The target is a bacterial flavin reductase domain FMN-binding protein, with the sequence MSAIDKLYGPVTIVTVNVEGKMNGITVAWATRVSWHPKIVAVSIGKTRYSRELLDKADKFAVCIMGKGGREVAEYFGTVSGRNVNKFEKISYELSKSGLPIPSGTIAYLECKKTNQVEAGDHIVYFGLVEEEKVLKNEPPLVFGEGQIL

The starting design is a 74-residue minibinder with the sequence GKFYLGYFPFELDDDDELLEKIKKLVKKYASQGFNLKEIAKKLFAEAGEDYSKFAKNKENVKLINRLIKRLLKQ

Predicted complex (target, then binder):
Amino acid sequence: MSAIDKLYGPVTIVTVNVEGKMNGITVAWATRVSWHPKIVAVSIGKTRYSRELLDKADKFAVCIMGKGGREVAEYFGTVSGRNVNKFEKISYELSKSGLPIPSGTIAYLECKKTNQVEAGDHIVYFGLVEEEKVLKNEPPLVFGEGQIL
Amino acid sequence: GKFYLGYFPFELDDDDELLEKIKKLVKKYASQGFNLKEIAKKLFAEAGEDYSKFAKNKENVKLINRLIKRLLKQ
């Protein structure tokens, strides 16, 4: 185990809806990076199909998962969305902007994508937070040291 | 060589080339008579990751077994 594995993060699902095509990807590398304006950053591997959809998206949601969302996060992190609509098997609601919010979400941020930067084998996407909602007041699931804890 | 991934079995979503490689390995090992645990150990070895550490958490064992079973049905 290396020191970098000690950078724990919340278990999130980043979701998009591009021309009616919905997808979600489990992301542990998500963080607040600015208070004024309120900005979040999410880091997505370059080889992911969902990254191609995020490149086309104007908006995305960061869905923070609670304890009841463990299996949902595992599903979104291990199943391809290229030929499968993941939201056919996972209950969800639509946000104000039409972004899918999967079951097990305890809070979410609706973000306008503002820019992106290459960071090695990942792309970091920045999102201006335009709406936010707390659905359940509990601590999020945490990803650390190679697993959901 | 080794799979590119930060933390196996996570980050497999939407990488069709990697998923096909893993599916072929799973089917090969199953045809050779390996059980779910043995297949999981072999997949972790291919990924350069530590199965024993991962498997200390029973939820992680459930996760990898579900993935293997799903890939065998495809």

At the site, a binder loop runs between the target's T47–S50 and G77–R82 stretches. The binder's fourth helix lies against the target helix bearing R70 and E74, while binder Y7 and F10 reach the target's C-terminal loop around F143. All structures and effects described here are model predictions, untested by experiment. Each trial makes replacements in the binder and is compared with the parent, the best design so far, which changes only where stated.

In trial 1, E11L with R70F is predicted to diminish binding. In the parent, loop residue E11 forms a salt bridge with target R48, and binder R70 rests on target V79. Both charges give way to hydrophobic groups, and the variant has no reliable pose to show which change matters.

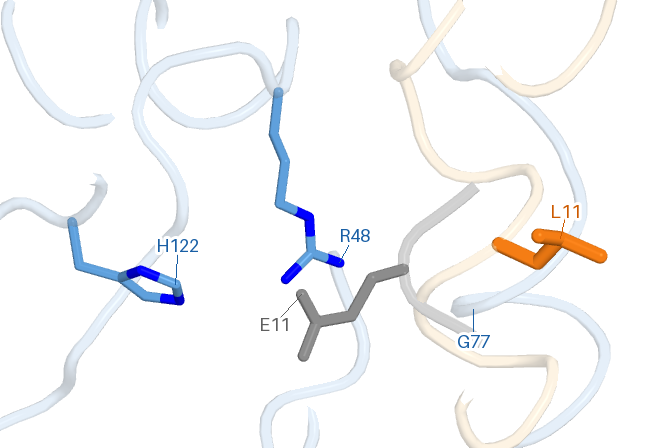
E11L near target R48, G77 and H122, with the old side chain gray, the new one orange and target residues blue. Each close-up shows one of several predicted models, with close polar atoms joined by dashes; some don't hold up in repeat predictions, and the text doesn't count them.

Trial 2 combines L5K and N60V, and predicted binding again diminishes, leaving the pose uncertain. Binder L5 has no steady target contact, but N60, in the fourth helix, hydrogen-bonds to target R70 and Q147. Valine's side chain cannot make these bonds, a plausible cost.

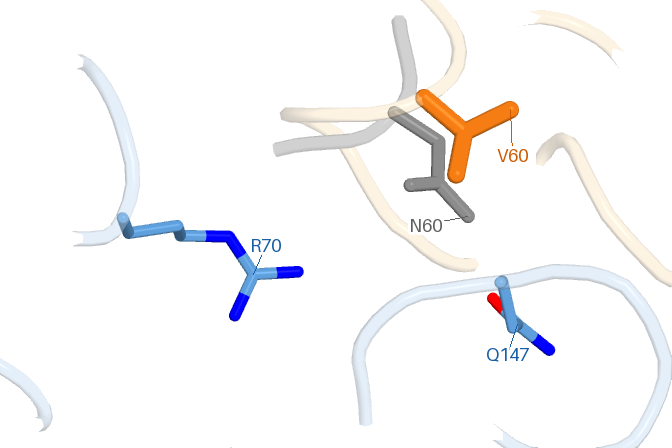
N60V beside target R70 and Q147.

R66F and L67I, in trial 3, leave predicted binding essentially unchanged. Phenylalanine gives up the salt bridge to target E74 and finds no steady partner, while isoleucine settles on target T78, which leucine only grazes. Binder D14 and D16 also lose hydrogen bonds to target N23 and S80. Better packing may offset the polar losses.

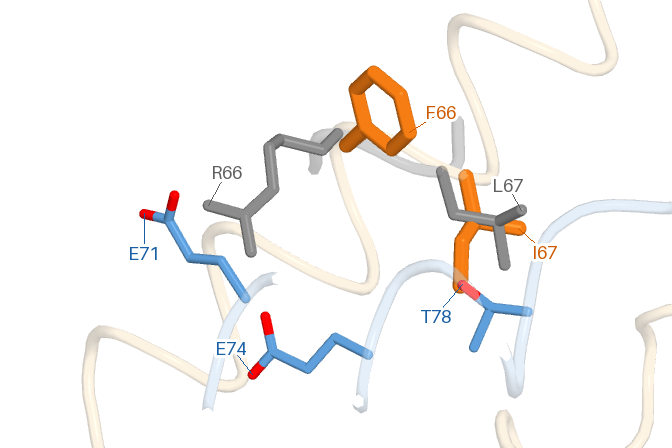
R66F and L67I with target E71, E74 and T78.

Trial 4, E11D with D15V, is predicted to diminish binding. Aspartate keeps the charge that pairs with target R48 but shortens its reach, and valine removes the group that hydrogen-bonds to target T47. Either could unsettle the loop, which can no longer be placed with confidence.

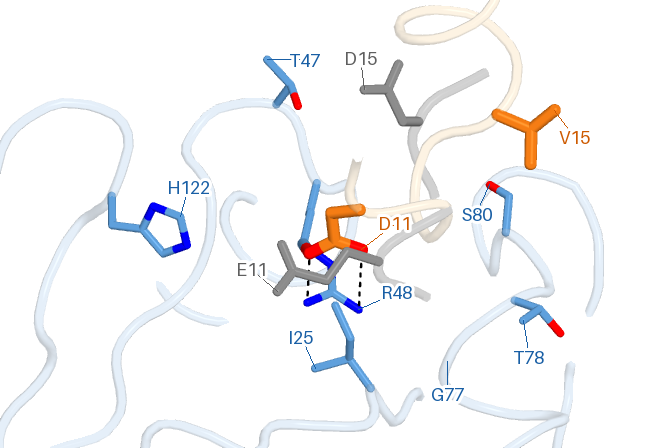
E11D and D15V near target T47, R48 and S80.

Predicted binding holds steady with D16E and L63F in trial 5. In the binder's first helix, glutamate preserves aspartate's hydrogen bond to target S80 and salt bridge to R82. Phenylalanine extends the packing at position 63 from target E74 to T78. Binder F10 and L12 gain contacts, but Y7 leaves target D5 and F143.

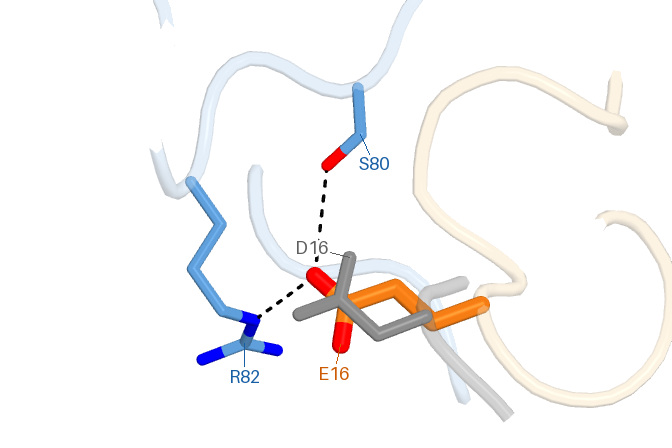
D16E beside target S80 and R82.

Trial 6 alters the same positions with D16Y and L63N, and is predicted to diminish binding. No dependable pose emerges. Unlike glutamate, tyrosine cannot form the salt bridge with target R82, suggesting that the acid matters, although putting asparagine in place of the leucine against target E74 may contribute.

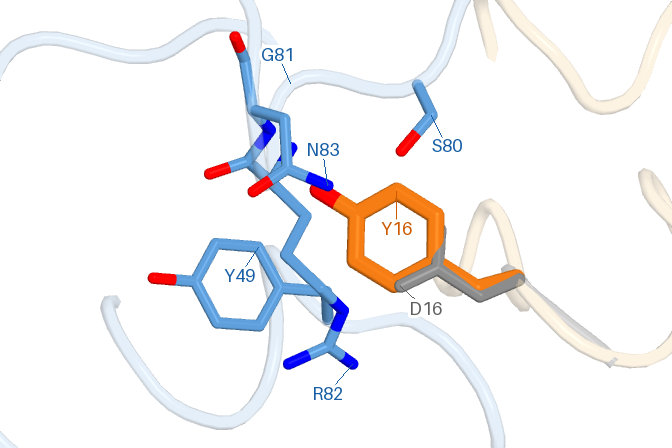
D16Y, overlaid on the parent's pose, near target S80, G81 and R82.

With P9S and F10K, trial 7 diminishes predicted binding and leaves the placement unresolved. Binder P9 only brushes target G77 and T78, whereas F10 lies against target F143 and I148. Lysine probably suits that hydrophobic patch poorly, and removing proline may loosen the loop.

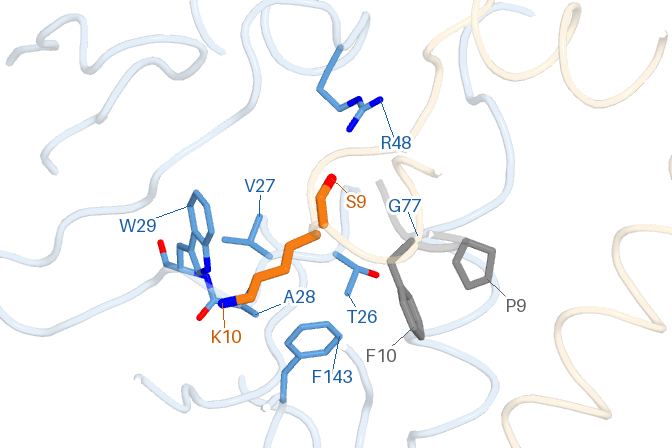
F10K and P9S, overlaid on the parent's pose, near target A28, G77 and F143.

Trial 8 introduces L12K and D15Q, which are predicted to diminish binding. In the parent, L12 pairs its backbone with target G77 and D15 hydrogen-bonds to target T47. Making the loop more positive may be unfavorable near target R48, though there is no trustworthy pose to confirm this.

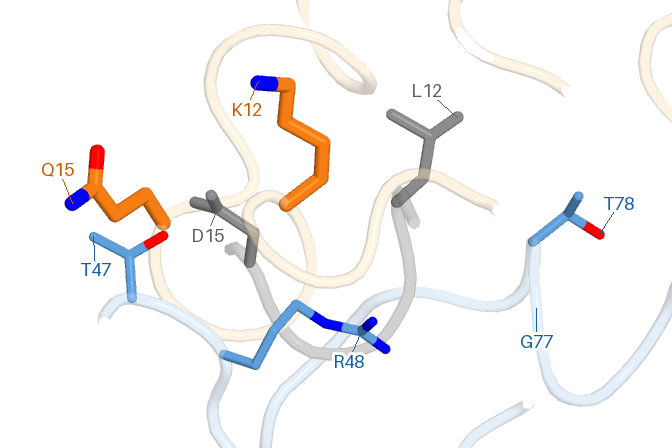
D15Q and L12K near target T47, R48, G77 and T78.

For D16R with F54N, trial 9 likewise predicts diminished binding, with no well-defined pose. Arginine would face target R82 with a like charge, consistent with a preference for an acid here. F54, in the third helix, scarcely reaches target G146, but its replacement could disturb the binder's own packing.

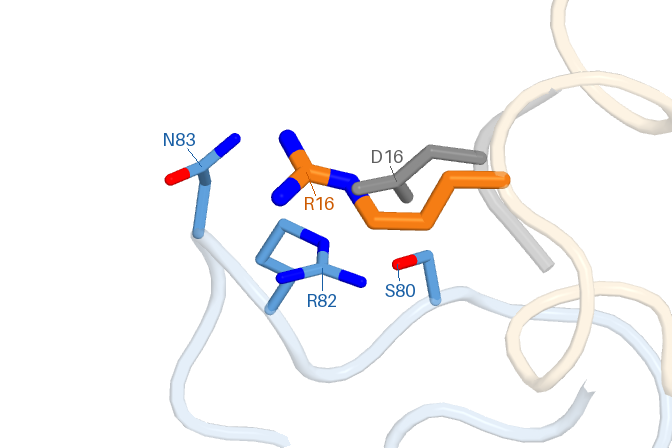
D16R, overlaid on the parent's pose, near target S80, R82 and N83.

P9Y and L63Y make little difference to predicted binding in trial 10. Binder Y9 reaches target F143, Q147 and I148, Y63 covers target E74 and T78, and F10 and L12 add packing. As in trial 5, however, binder Y7 loses target D5 and F143, so the added rings seem to trade one set of contacts for another.

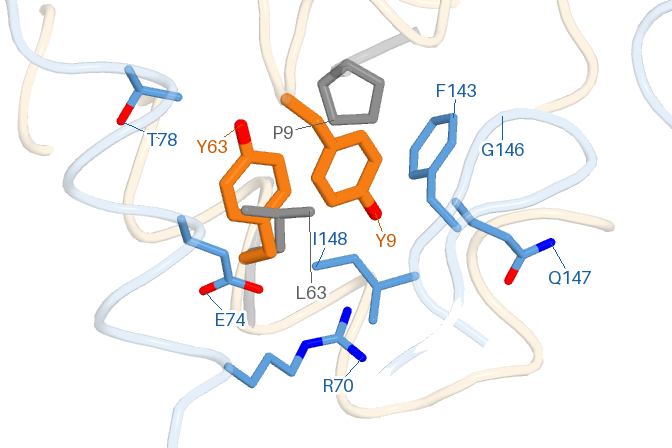
P9Y and L63Y with target E74, T78, F143 and I148, the old binder overlaid on the new pose.

In trial 11, D13G with L63S is predicted to boost binding greatly, and the variant becomes the parent. Glycine gives up packing against target I25 and G77 but retains the backbone hydrogen bonds to R48 and G77. Serine hydrogen-bonds to target E74, where leucine only packs. Binder L12, D15 and L19 gain contacts with target T78, R48 and V79, respectively, suggesting that the smaller residues permit a closer fit. Neither replacement can be credited alone.

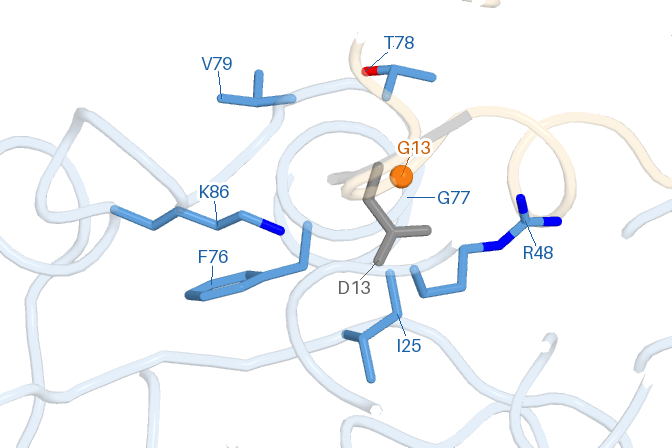
D13G among target I25, R48 and G77.

Trial 12 makes F10Y and N's replacement of glutamate, E11N, which are predicted to boost binding and are carried forward. The ring at position 10 moves from target V11, T26 and A28 toward Q147 and I148, keeping F143. Asparagine exchanges the salt bridge for a hydrogen bond to target R48. A charge at position 11 thus appears unnecessary, which tempers any simple reading of trials 1 and 4.

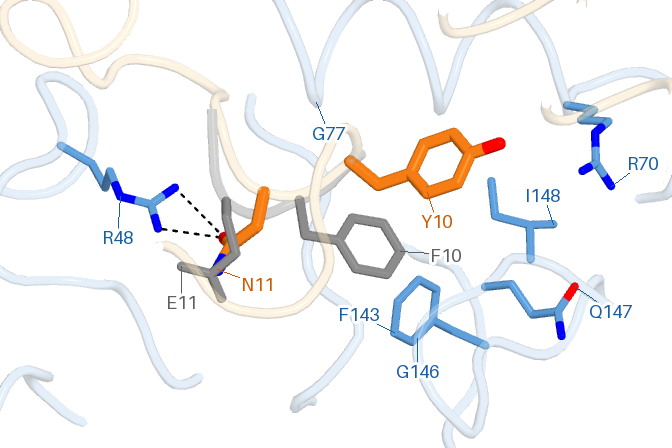
F10Y and E11N with target R48, F143, Q147 and I148.

D14E and R70W, in trial 13, are predicted to diminish binding sharply. Binder D14 hydrogen-bonds to target N23 and S50, bonds to the backbone of Y49, S50, V79 and G81, and forms a salt bridge with K86. The longer glutamate keeps most of this and packs more widely, but loses the bonds to V79 and G81. Tryptophan stays on target V79 but lacks binder R70's hydrogen bond to T78.

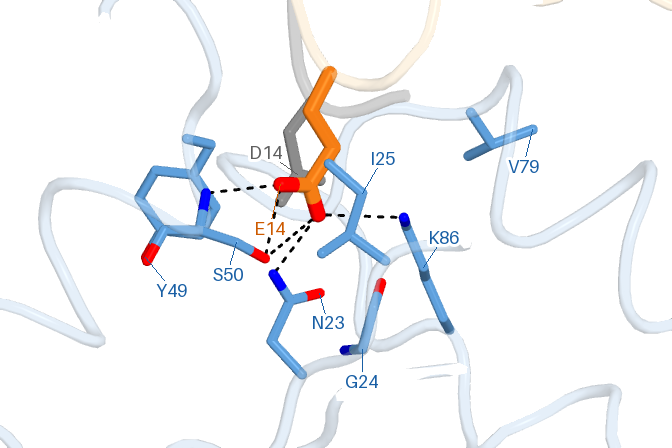
D14E among target N23, Y49, S50, V79 and K86.

Trial 14 pairs D14E with E59A and also diminishes predicted binding, though less severely. Alanine, in the fourth helix, still touches target R70, while E14 again loses the bonds to target V79 and G81. The repeated pattern suggests that this pocket fits aspartate's length, although D14E is not tested alone.

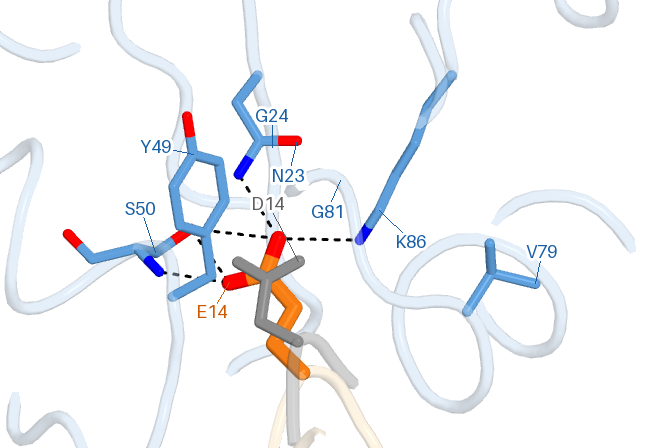
D14E with target N23, S50, V79, G81 and K86.

A boost in binding is predicted for N57R with L67V in trial 15, giving a new parent. Loop residue N57 makes only glancing contacts, whereas the longer arginine reaches target L149. Valine packs against target T78, as isoleucine does in trial 3. Binder L5, P9 and Y10 gain contacts with target D121, T78 and E74, respectively. This packing apparently outweighs losses that include the hydrogen bonds from binder N11 to target R48 and from L12 to G77.

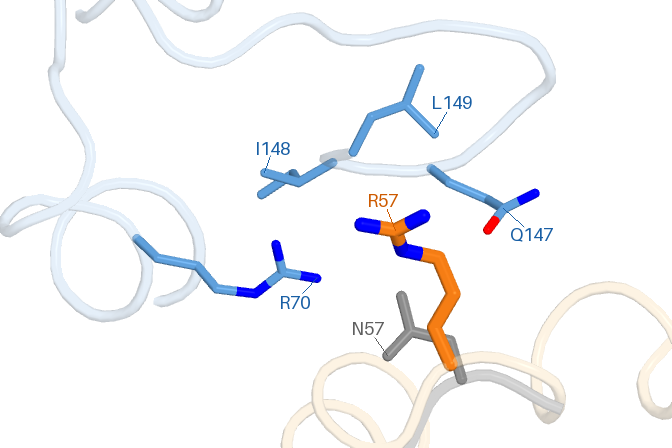
N57R near target R70, Q147, I148 and L149.

Trial 16, Y7I with E59T, is predicted to diminish binding substantially. Isoleucine keeps tyrosine's contacts with target F143 and G146 but loses both its hydrogen bond and its packing with D5. Threonine adds a hydrogen bond to target R70, and the loop bonds lost in trial 15 return. Since Y7 also leaves target D5 in trials 5 and 10 without a net penalty, the contacts do not fully explain the drop.

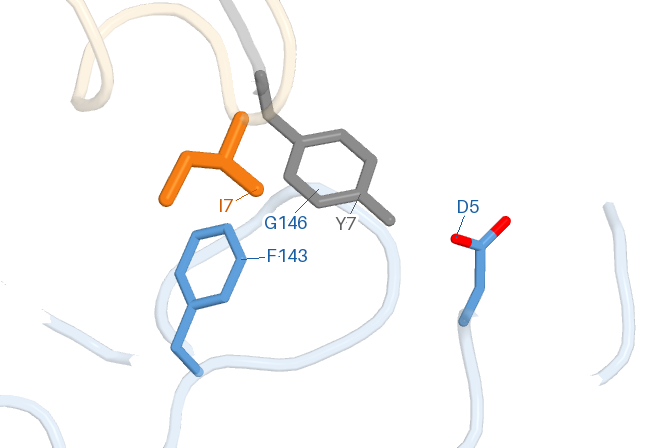
Y7I beside target D5, F143 and G146.

In trial 17, D14K with E59T is predicted to diminish binding steeply, and no convincing pose remains. Lysine would bring a long, positive side chain into the pocket where aspartate accepts hydrogen bonds and pairs with target K86. That mismatch is a likely cause, but E59T, against target R70, also features in the preceding drop.

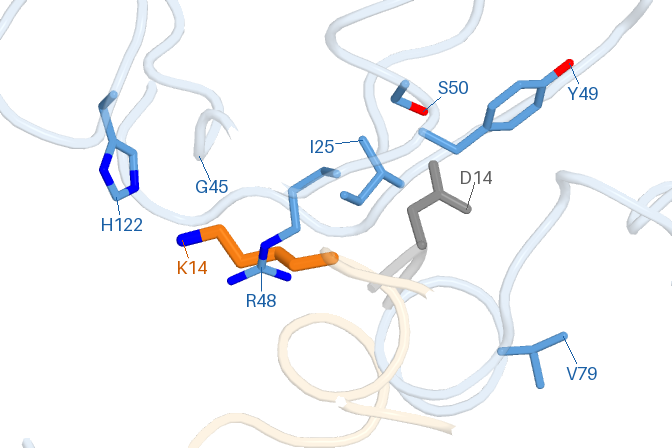
D14K, overlaid on the parent's pose, near target I25, R48, Y49 and S50.

The best design overall comes from trial 15 and carries F10Y, E11N, D13G, N57R, L63S and L67V. It has a confidently modelled interface and is predicted to bind far better than the starting design. Its sequence is GKFYLGYFPYNLGDDDELLEKIKKLVKKYASQGFNLKEIAKKLFAEAGEDYSKFAKRKENVKSINRVIKRLLKQ

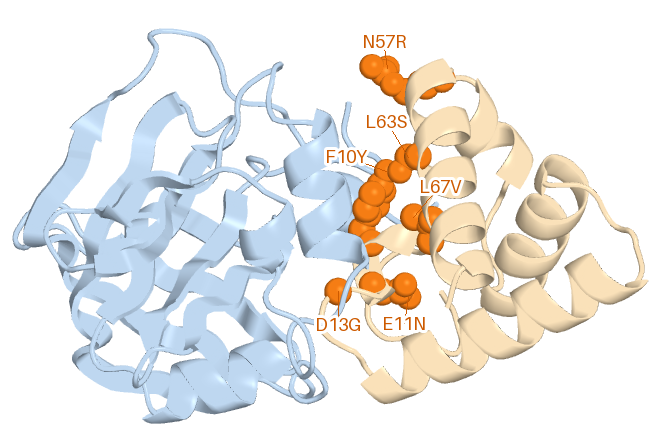
The final complex, with the target pale blue, the binder pale orange and the side chains that differ from the start as orange spheres.

The predictions favor a binder anchored by aspartate at position 14, in the polar pocket of target N23, S50 and K86. Around it, they favor glycine at 13, whose backbone bonds to target R48 and G77, aspartate at 15 toward T47, and an acid at 16 toward S80 and R82. Aromatic residues at 7 and 10 suit the patch around target F143, and neutral asparagine serves at 11. The favored fourth helix offers N60 to target R70 and Q147, a small serine at 63 to E74, valine at 67 to T78, and arginine at 70 to T78 and V79, with R57 reaching target L149 from the adjoining loop. Because every replacement comes with a partner, these preferences remain inferences. The predictions argue against lengthening residue 14, placing positive charges at 10, 12, 14 or 16, and removing the hydrogen-bonding groups at 15 and 60, while larger rings at 63 bring extra contact with no expected gain in binding.